Sequence changes in a nanobody directed at an ANTAR domain-containing protein

The surface covered by the nanobody (VHH) was a largely helical face of an ANTAR domain-containing protein from Actinomycetes, with small, polar and charged side chains on the helices and loops at the edges. All structures and binding outcomes reported here came from computed models of the complex, and none was measured.

Target sequence: MNDDDQEFVEHWCMQVGTRAVSGSPLLGLAGLCLGHTARRFGHLSDEALALAQSLAARAEVDPSDVDGRALDGLDDVRSFLHLW

Starting nanobody: QVQLQESGGGLVQAGGSLRLSCAASGSLSSNYVMTWYRQAPGKQREWVATMYSFAGGSYASSVEGRFTLSRDNAKNTVYLQMNSLKPEDTAVYYCNLYTSSRQYWGQGTQVTVSS

Predicted starting complex, target first:
Amino acid sequence: MNDDDQEFVEHWCMQVGTRAVSGSPLLGLAGLCLGHTARRFGHLSDEALALAQSLAARAEVDPSDVDGRALDGLDDVRSFLHLW
Amino acid sequence: QVQLQESGGGLVQAGGSLRLSCAASGSLSSNYVMTWYRQAPGKQREWVATMYSFAGGSYASSVEGRFTLSRDNAKNTVYLQMNSLKPEDTAVYYCNLYTSSRQYWGQGTQVTVSS
Repeated sequence: MNDDDQEFVEHWCMQVGTRAVSGSPLLGLAGLCLGHTARRFGHLSDEALALAQSLAARAEVDPSDVDGRALDGLDDVRSFLHLW
Repeated sequence: QVQLQESGGGLVQAGGSLRLSCAASGSLSSNYVMTWYRQAPGKQREWVATMYSFAGGSYASSVEGRFTLSRDNAKNTVYLQMNSLKPEDTAVYYCNLYTSSRQYWGQGTQVTVSS
């Protein structure tokens, strides 16, 4: 598993996470999947990182907008990328 | 360091329009996410809309069809065009920016919609 697999997963997460309507379970899932990607590959693109942070912030402000899986995803991003 | 300045708030009658601006000072990467939140007195802060520099915008259901995001990358500014305003839209509107793993908040701009 290499750069092509990560690019595919990130692309899917980006498409879903930027386009799904508020309240869709796909928003939390996209955030969670970005966390899994960070765990598996040890890095994210700048766009994917920004999306993960944004989805988590939306979940923190309003869980009915984005569910808590986005917060779980951001926790993984922080742990495996060592960013903050 | 980036600083955010919201502008364009004010008093408007129901049915009217306002355009809010969120201008970022300083160097801004090409990959950013700018989000509008609002908070009415005595209520929790509410997500309104998000502009992705690398994709389109998304909107809360309460504003979809009435509010439109746009941007001017040369000015590092995101706009929120608010049409068909309702008294329920009365709030302090805040912009929030994620860039380069950093989060920034503006000071807010008051929007008041009278009936």

Residues were numbered sequentially along each chain, without an antibody numbering scheme. Each design was built on and compared with the reference, meaning the best design up to that point. Mutations always refer to the binder.

The first design combined V to I at position 33 (CDR1) with Y to V at position 98 and R to G at position 102 (both CDR3), and its predicted affinity was far higher. I33 kept the contacts with target A50 and S54 and also reached L51, which binder Y52 no longer touched. V98 exchanged target A57 for A50 while retaining Q53 and S54, and G102 grazed Q53. The backbone of binder T99 gained a hydrogen bond to Q53, and framework Y37 and W105 gained contacts with target R58 and V61, respectively. Less bulk in CDR3 may have allowed a closer fit, although no mutation was tested separately. All three entered the reference.

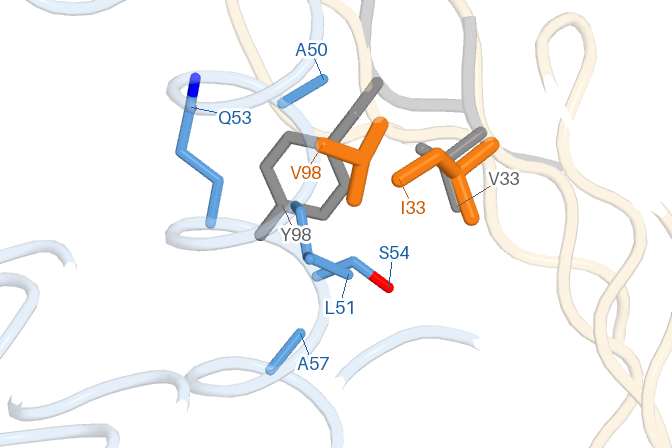
Y to V at position 98 and V to I at position 33 near target A50, L51, Q53, S54 and A57, with old side chains gray, new ones orange and target residues blue. The close-ups each come from a single predicted structure, whose polar contacts are dashed; the text goes by what most predictions agree on, which may be fewer bonds.

S to N at position 58 (CDR2) was strongly disfavored by the calculation. Serine had only brushed target T18, whereas asparagine formed a hydrogen bond to its backbone. This added bond did not explain the loss, and serine was retained.

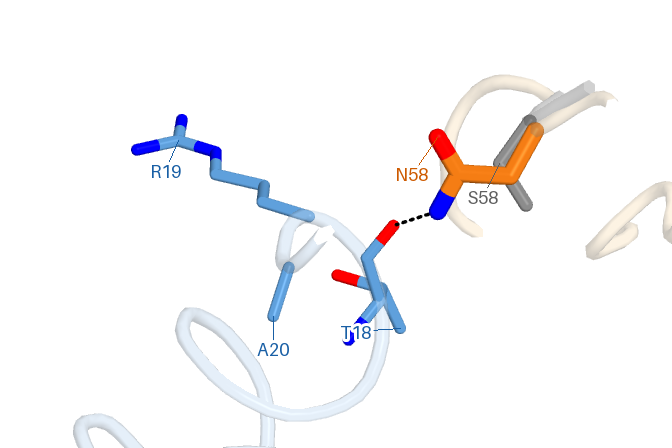
S to N at position 58 beside target T18, R19 and A20.

A design with N to H at position 31 (CDR1), Y to N at position 52 (CDR2) and S to H at position 100 (CDR3) was predicted to bind much worse. The original residues had lain against target E47, against T18 and loosely beside L49 and Q53, respectively. The variant could not be placed reliably, so the cause remained open and the reference stood.

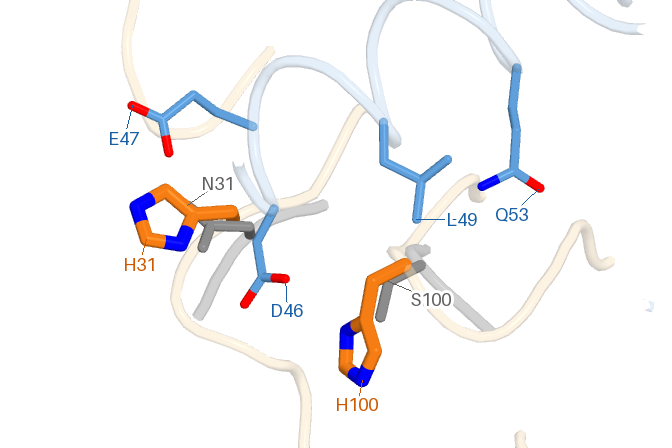
N to H at position 31 and S to H at position 100 near target D46, E47, L49 and Q53.

V to R at position 98 was far inferior by the score and was discarded. Valine had rested on target A50, Q53 and S54, while arginine gave no dependable model of the complex. A long, charged side chain was probably hard to accommodate against this uncharged stretch of helix.

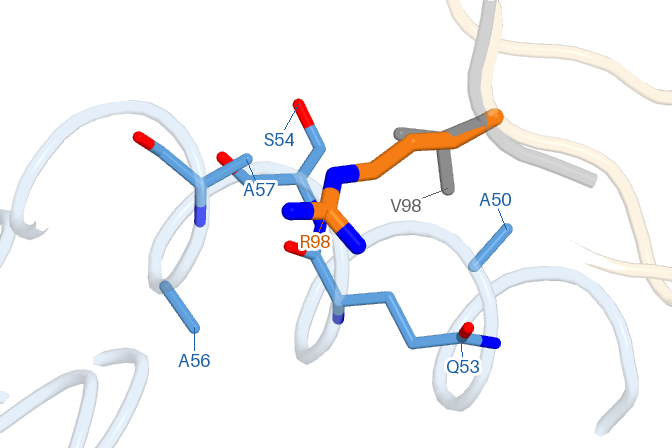
V to R at position 98, overlaid on the earlier pose near target A50, Q53 and S54.

Together, T to A at position 35 (CDR1), Y to I at position 52 and G to F at position 102 were predicted to be very harmful. The binder adopted another pose, with I52 meeting target W12, L29 and C33 in place of T18. The faint contacts of position 35 with target S54 and position 102 with Q53 disappeared. None of these mutations was kept.

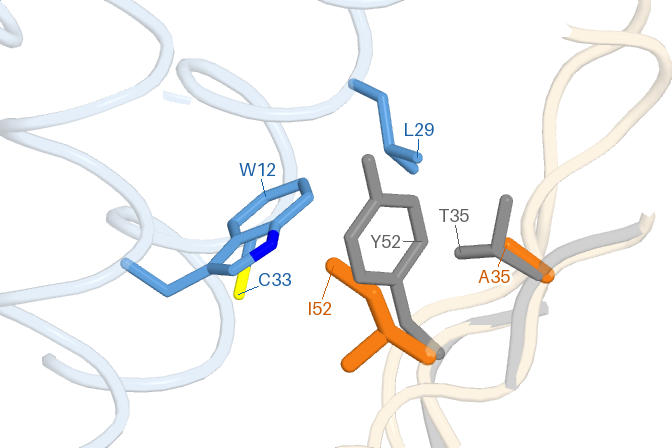
Y to I at position 52 and T to A at position 35, with the old binder overlaid on the new pose near target W12, L29 and C33.

N to S at position 31 was favored by the calculation and joined the reference. Asparagine had touched only target E47, whereas serine contacted both D46 and E47 and hydrogen-bonded to E47. Its short side chain apparently placed a hydroxyl within good reach of this acidic pair.

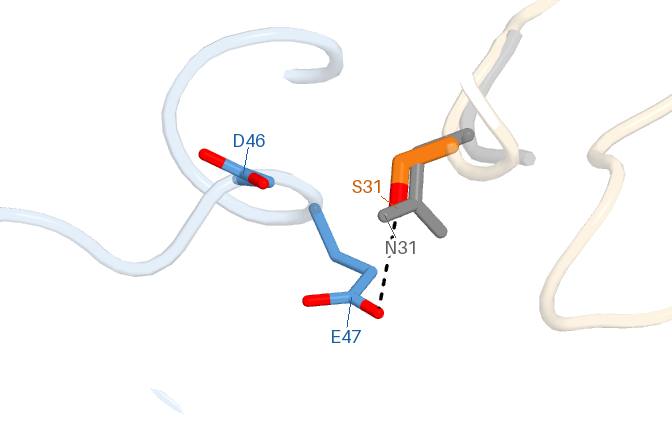
N to S at position 31 beside target D46 and E47.

With S to Q at position 31 and F to D at position 54 (CDR2), predicted affinity was much lower. Q31 still touched target E47 but lost the hydrogen bond and the D46 contact. D54 lost the phenylalanine's contacts with target M14 and E47, and its charge may have been repelled by the acidic patch. Binder Y52 gained a hydrogen bond to target R58, but the design was set aside.

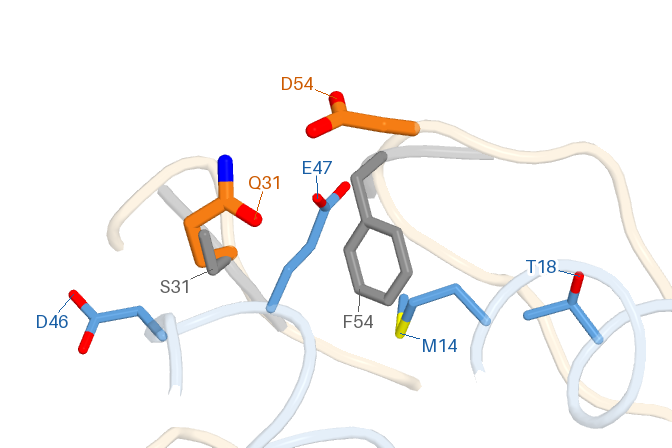
S to Q at position 31 and F to D at position 54 near target M14, T18, D46 and E47.

S to N at position 58, now on the reference containing S31, left the prediction about unchanged and was not adopted. Asparagine again bonded to the backbone of target T18. The contacts did not explain why the earlier penalty was absent, but in neither case did the bond bring a predicted gain.

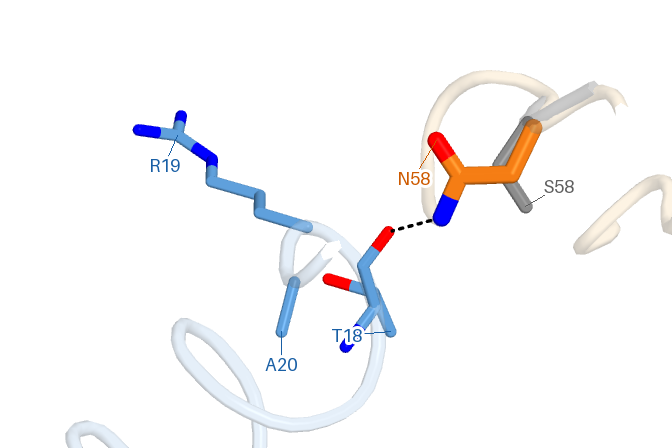
S to N at position 58 in the S31 background, near target T18, R19 and A20.

G to D at position 57 (CDR2) with T to Q at position 99 (CDR3) was superior by the score, and both were carried forward. Position 57 had no stable target contact before or after. Position 99 kept its backbone hydrogen bond to target Q53, while binder S100 lost one to the same residue. The contacts therefore left the improvement unexplained.

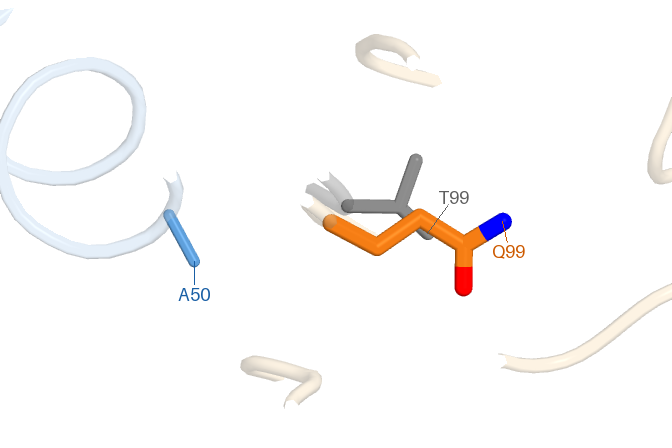
T to Q at position 99 near target A50.

The pairing of Y to F at position 32 (CDR1) and S to A at position 101 (CDR3) was predicted to be helpful and became the reference. Position 32 made no lasting target contact with either residue. A101, unlike serine, settled against target L83 and W84, a plausible fit for a methyl group, although it was not tested alone. Backbone hydrogen bonding to target Q53 moved from binder Q99 to S100 and G102.

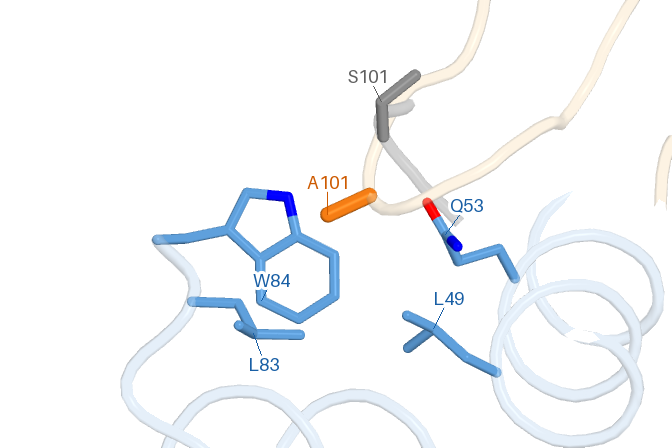
S to A at position 101 near target L49, Q53, L83 and W84.

S to T at position 100 was predicted to be harmless but brought no clear gain, so serine stayed. Both residues bonded to target Q53 through the backbone, which may explain why an extra methyl group mattered little.

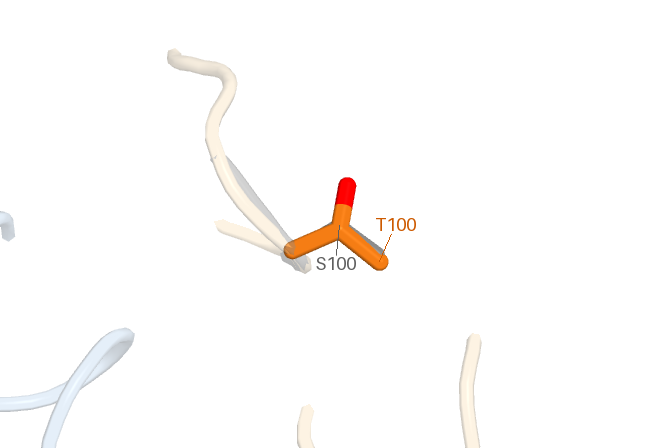
S to T at position 100, with no target residue close enough to be drawn.

V to I at position 98 scored about level with the reference and was not retained. Isoleucine added target S54 to the A50 and Q53 contacts that valine made in this background. The site appeared to accept either branched aliphatic residue.

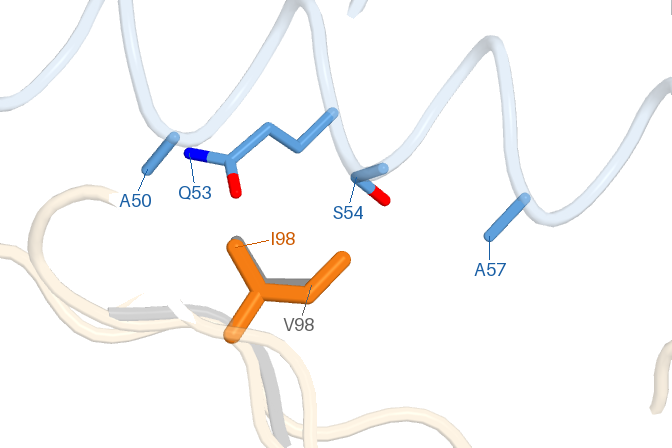
V to I at position 98 near target A50, Q53, S54 and A57.

The design carrying only Y to L at position 52 was predicted to bind far worse and was dropped. The binder changed pose, and leucine lay against target C33 and H36 instead of T18. This suggested that the tyrosine helped hold the original orientation in a way that hydrophobicity alone could not.

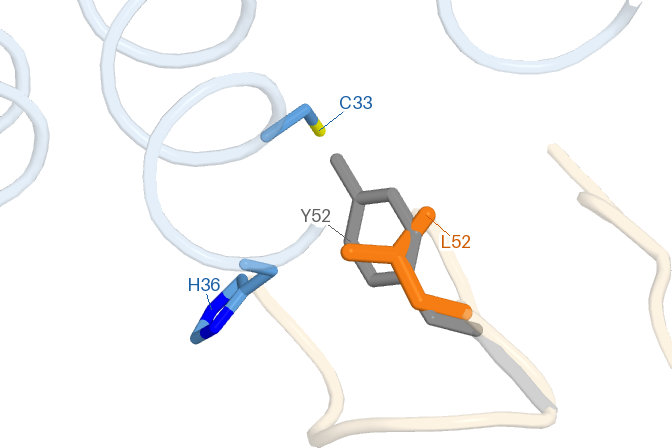
Y to L at position 52, with the old binder overlaid on the new pose near target C33 and H36.

T to L at position 50 and S to D at position 58, both in CDR2, were together heavily disfavored and not kept. The original residues had made only glancing contact with target R58 and T18, respectively. No trustworthy pose emerged, leaving the effects of added bulk and added charge unresolved.

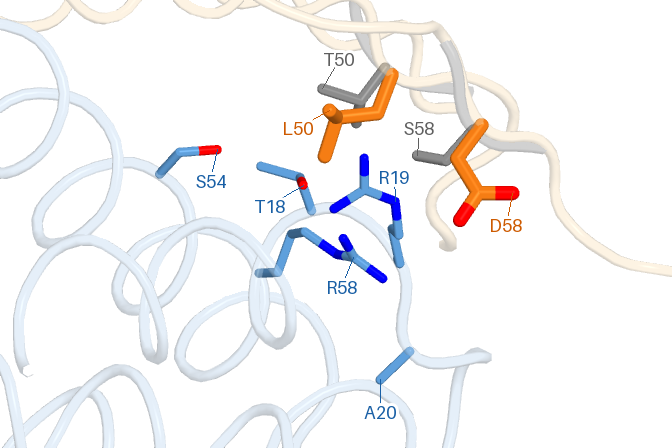
S to D at position 58 and T to L at position 50, overlaid on the earlier pose near target T18, S54 and R58.

After F to I at position 54, predicted affinity was far lower, and phenylalanine was retained. The pose shifted, with isoleucine touching target A50 instead of M14 and E47. Hydrogen bonds from binder S31 to target E47 and from framework Q44 to target D62 were lost, as was the contact of binder A101 with L83. The flat aromatic ring thus seemed to help seat the whole binder.

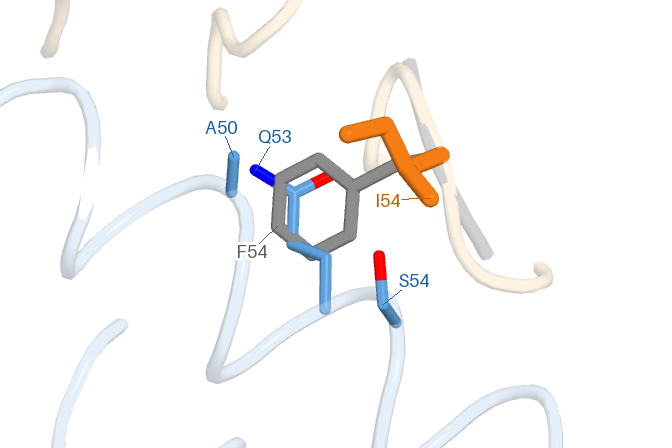
F to I at position 54, with the old binder overlaid on the new pose near target A50, Q53 and S54.

Combining S to T at position 31, Y to G at position 52 and V to I at position 98 gave a much inferior score, and the reference stood. The placement became uncertain, so none of the former contacts with target D46, E47, T18, A50 and Q53 could be confirmed. I98 had been tolerated alone, and losing Y52 was the likeliest cause, although T31 could have contributed.

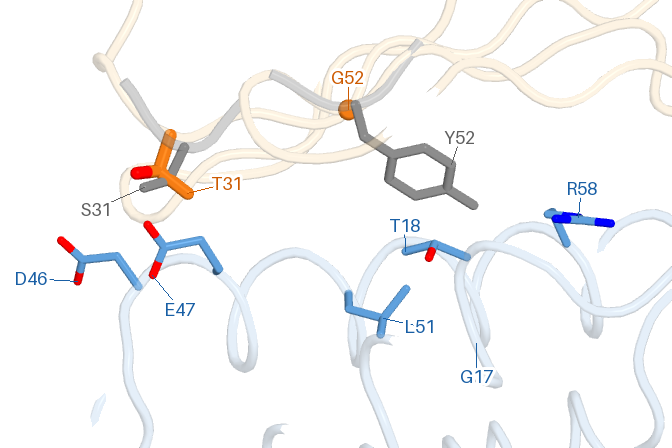
S to T at position 31 and Y to G at position 52, overlaid on the earlier pose near target T18, D46 and E47.

I to M at position 33 with A to L at position 55 (CDR2) was predicted to be highly harmful and was rejected. In a different pose, position 33 left target A50, L51 and S54 for F8 and W12, and position 55 left T18 for C13, V16, L29, A30 and C33. The longer side chains may have fitted the original site poorly, and their new hydrophobic contacts did not compensate.

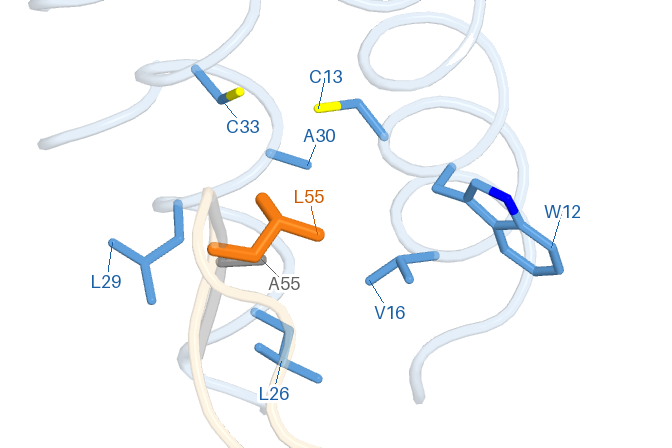
A to L at position 55, with the old binder overlaid on the new pose near target C13, V16, L29, A30 and C33.

The calculation strongly disfavored Y to A at position 52 combined with G to K at position 102, and neither was kept. A52 lost contact with target T18, and K102 only skimmed Q53, where glycine had formed a backbone hydrogen bond. Binder S100 also lost its bond to Q53, and A101 its contact with target L83. Both mutations may have contributed.

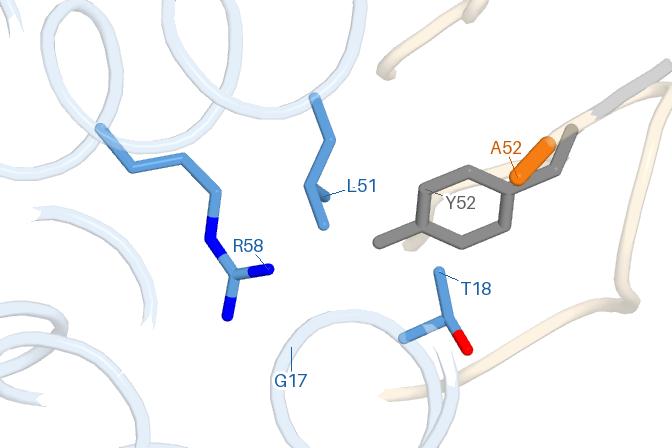
Y to A at position 52 near target G17, T18, L51 and R58.

Y to T at position 52 together with S to P at position 58 was predicted to bind much worse, leaving the reference unchanged. Both original residues had touched target T18, serine only lightly, and the variant had no well-defined pose. The outcome matched the other replacements of Y52, although proline may also have distorted the backbone.

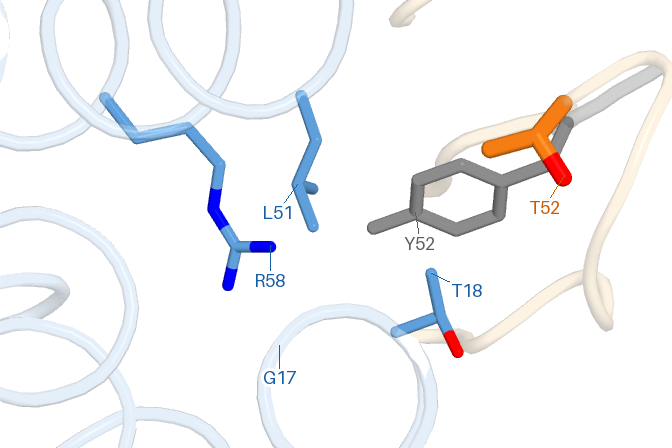
Y to T at position 52, overlaid on the earlier pose near target G17, T18, L51 and R58.

The best design overall carried S31, F32, I33, D57, V98, Q99, A101 and G102. It was predicted to bind far better than the starting nanobody, and its interface was modelled with confidence.

Best sequence: QVQLQESGGGLVQAGGSLRLSCAASGSLSSSFIMTWYRQAPGKQREWVATMYSFAGDSYASSVEGRFTLSRDNAKNTVYLQMNSLKPEDTAVYYCNLVQSAGQYWGQGTQVTVSS

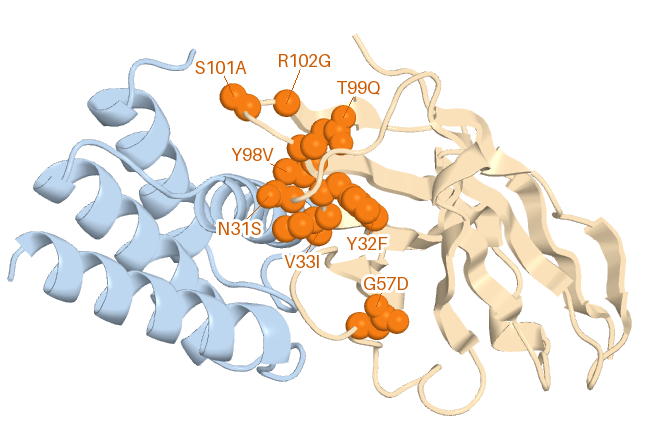
The final complex, with the target pale blue, the binder pale orange and side chains that differ from the start shown as orange spheres.

For this target, the predictions favored aromatic residues in CDR2, with Y52 on target T18 and F54 on M14 and E47. They also favored a small hydrogen-bond donor, S31, at target D46 and E47, and branched aliphatic residues at positions 33 and 98 over the helix around A50. The preferred CDR3 had small residues at positions 100 to 102, offering backbone hydrogen bonds to target Q53 and an alanine to L83 and W84. Framework Y37, Q44, R45, W47 and W105, which were never varied, covered target S22, R58, V61, D62 and D65. The calculations argued against replacing Y52 or F54 and against arginine at position 98. Less firmly, since these mutations came in combinations, they disfavored longer side chains at positions 31, 33, 55 and 102.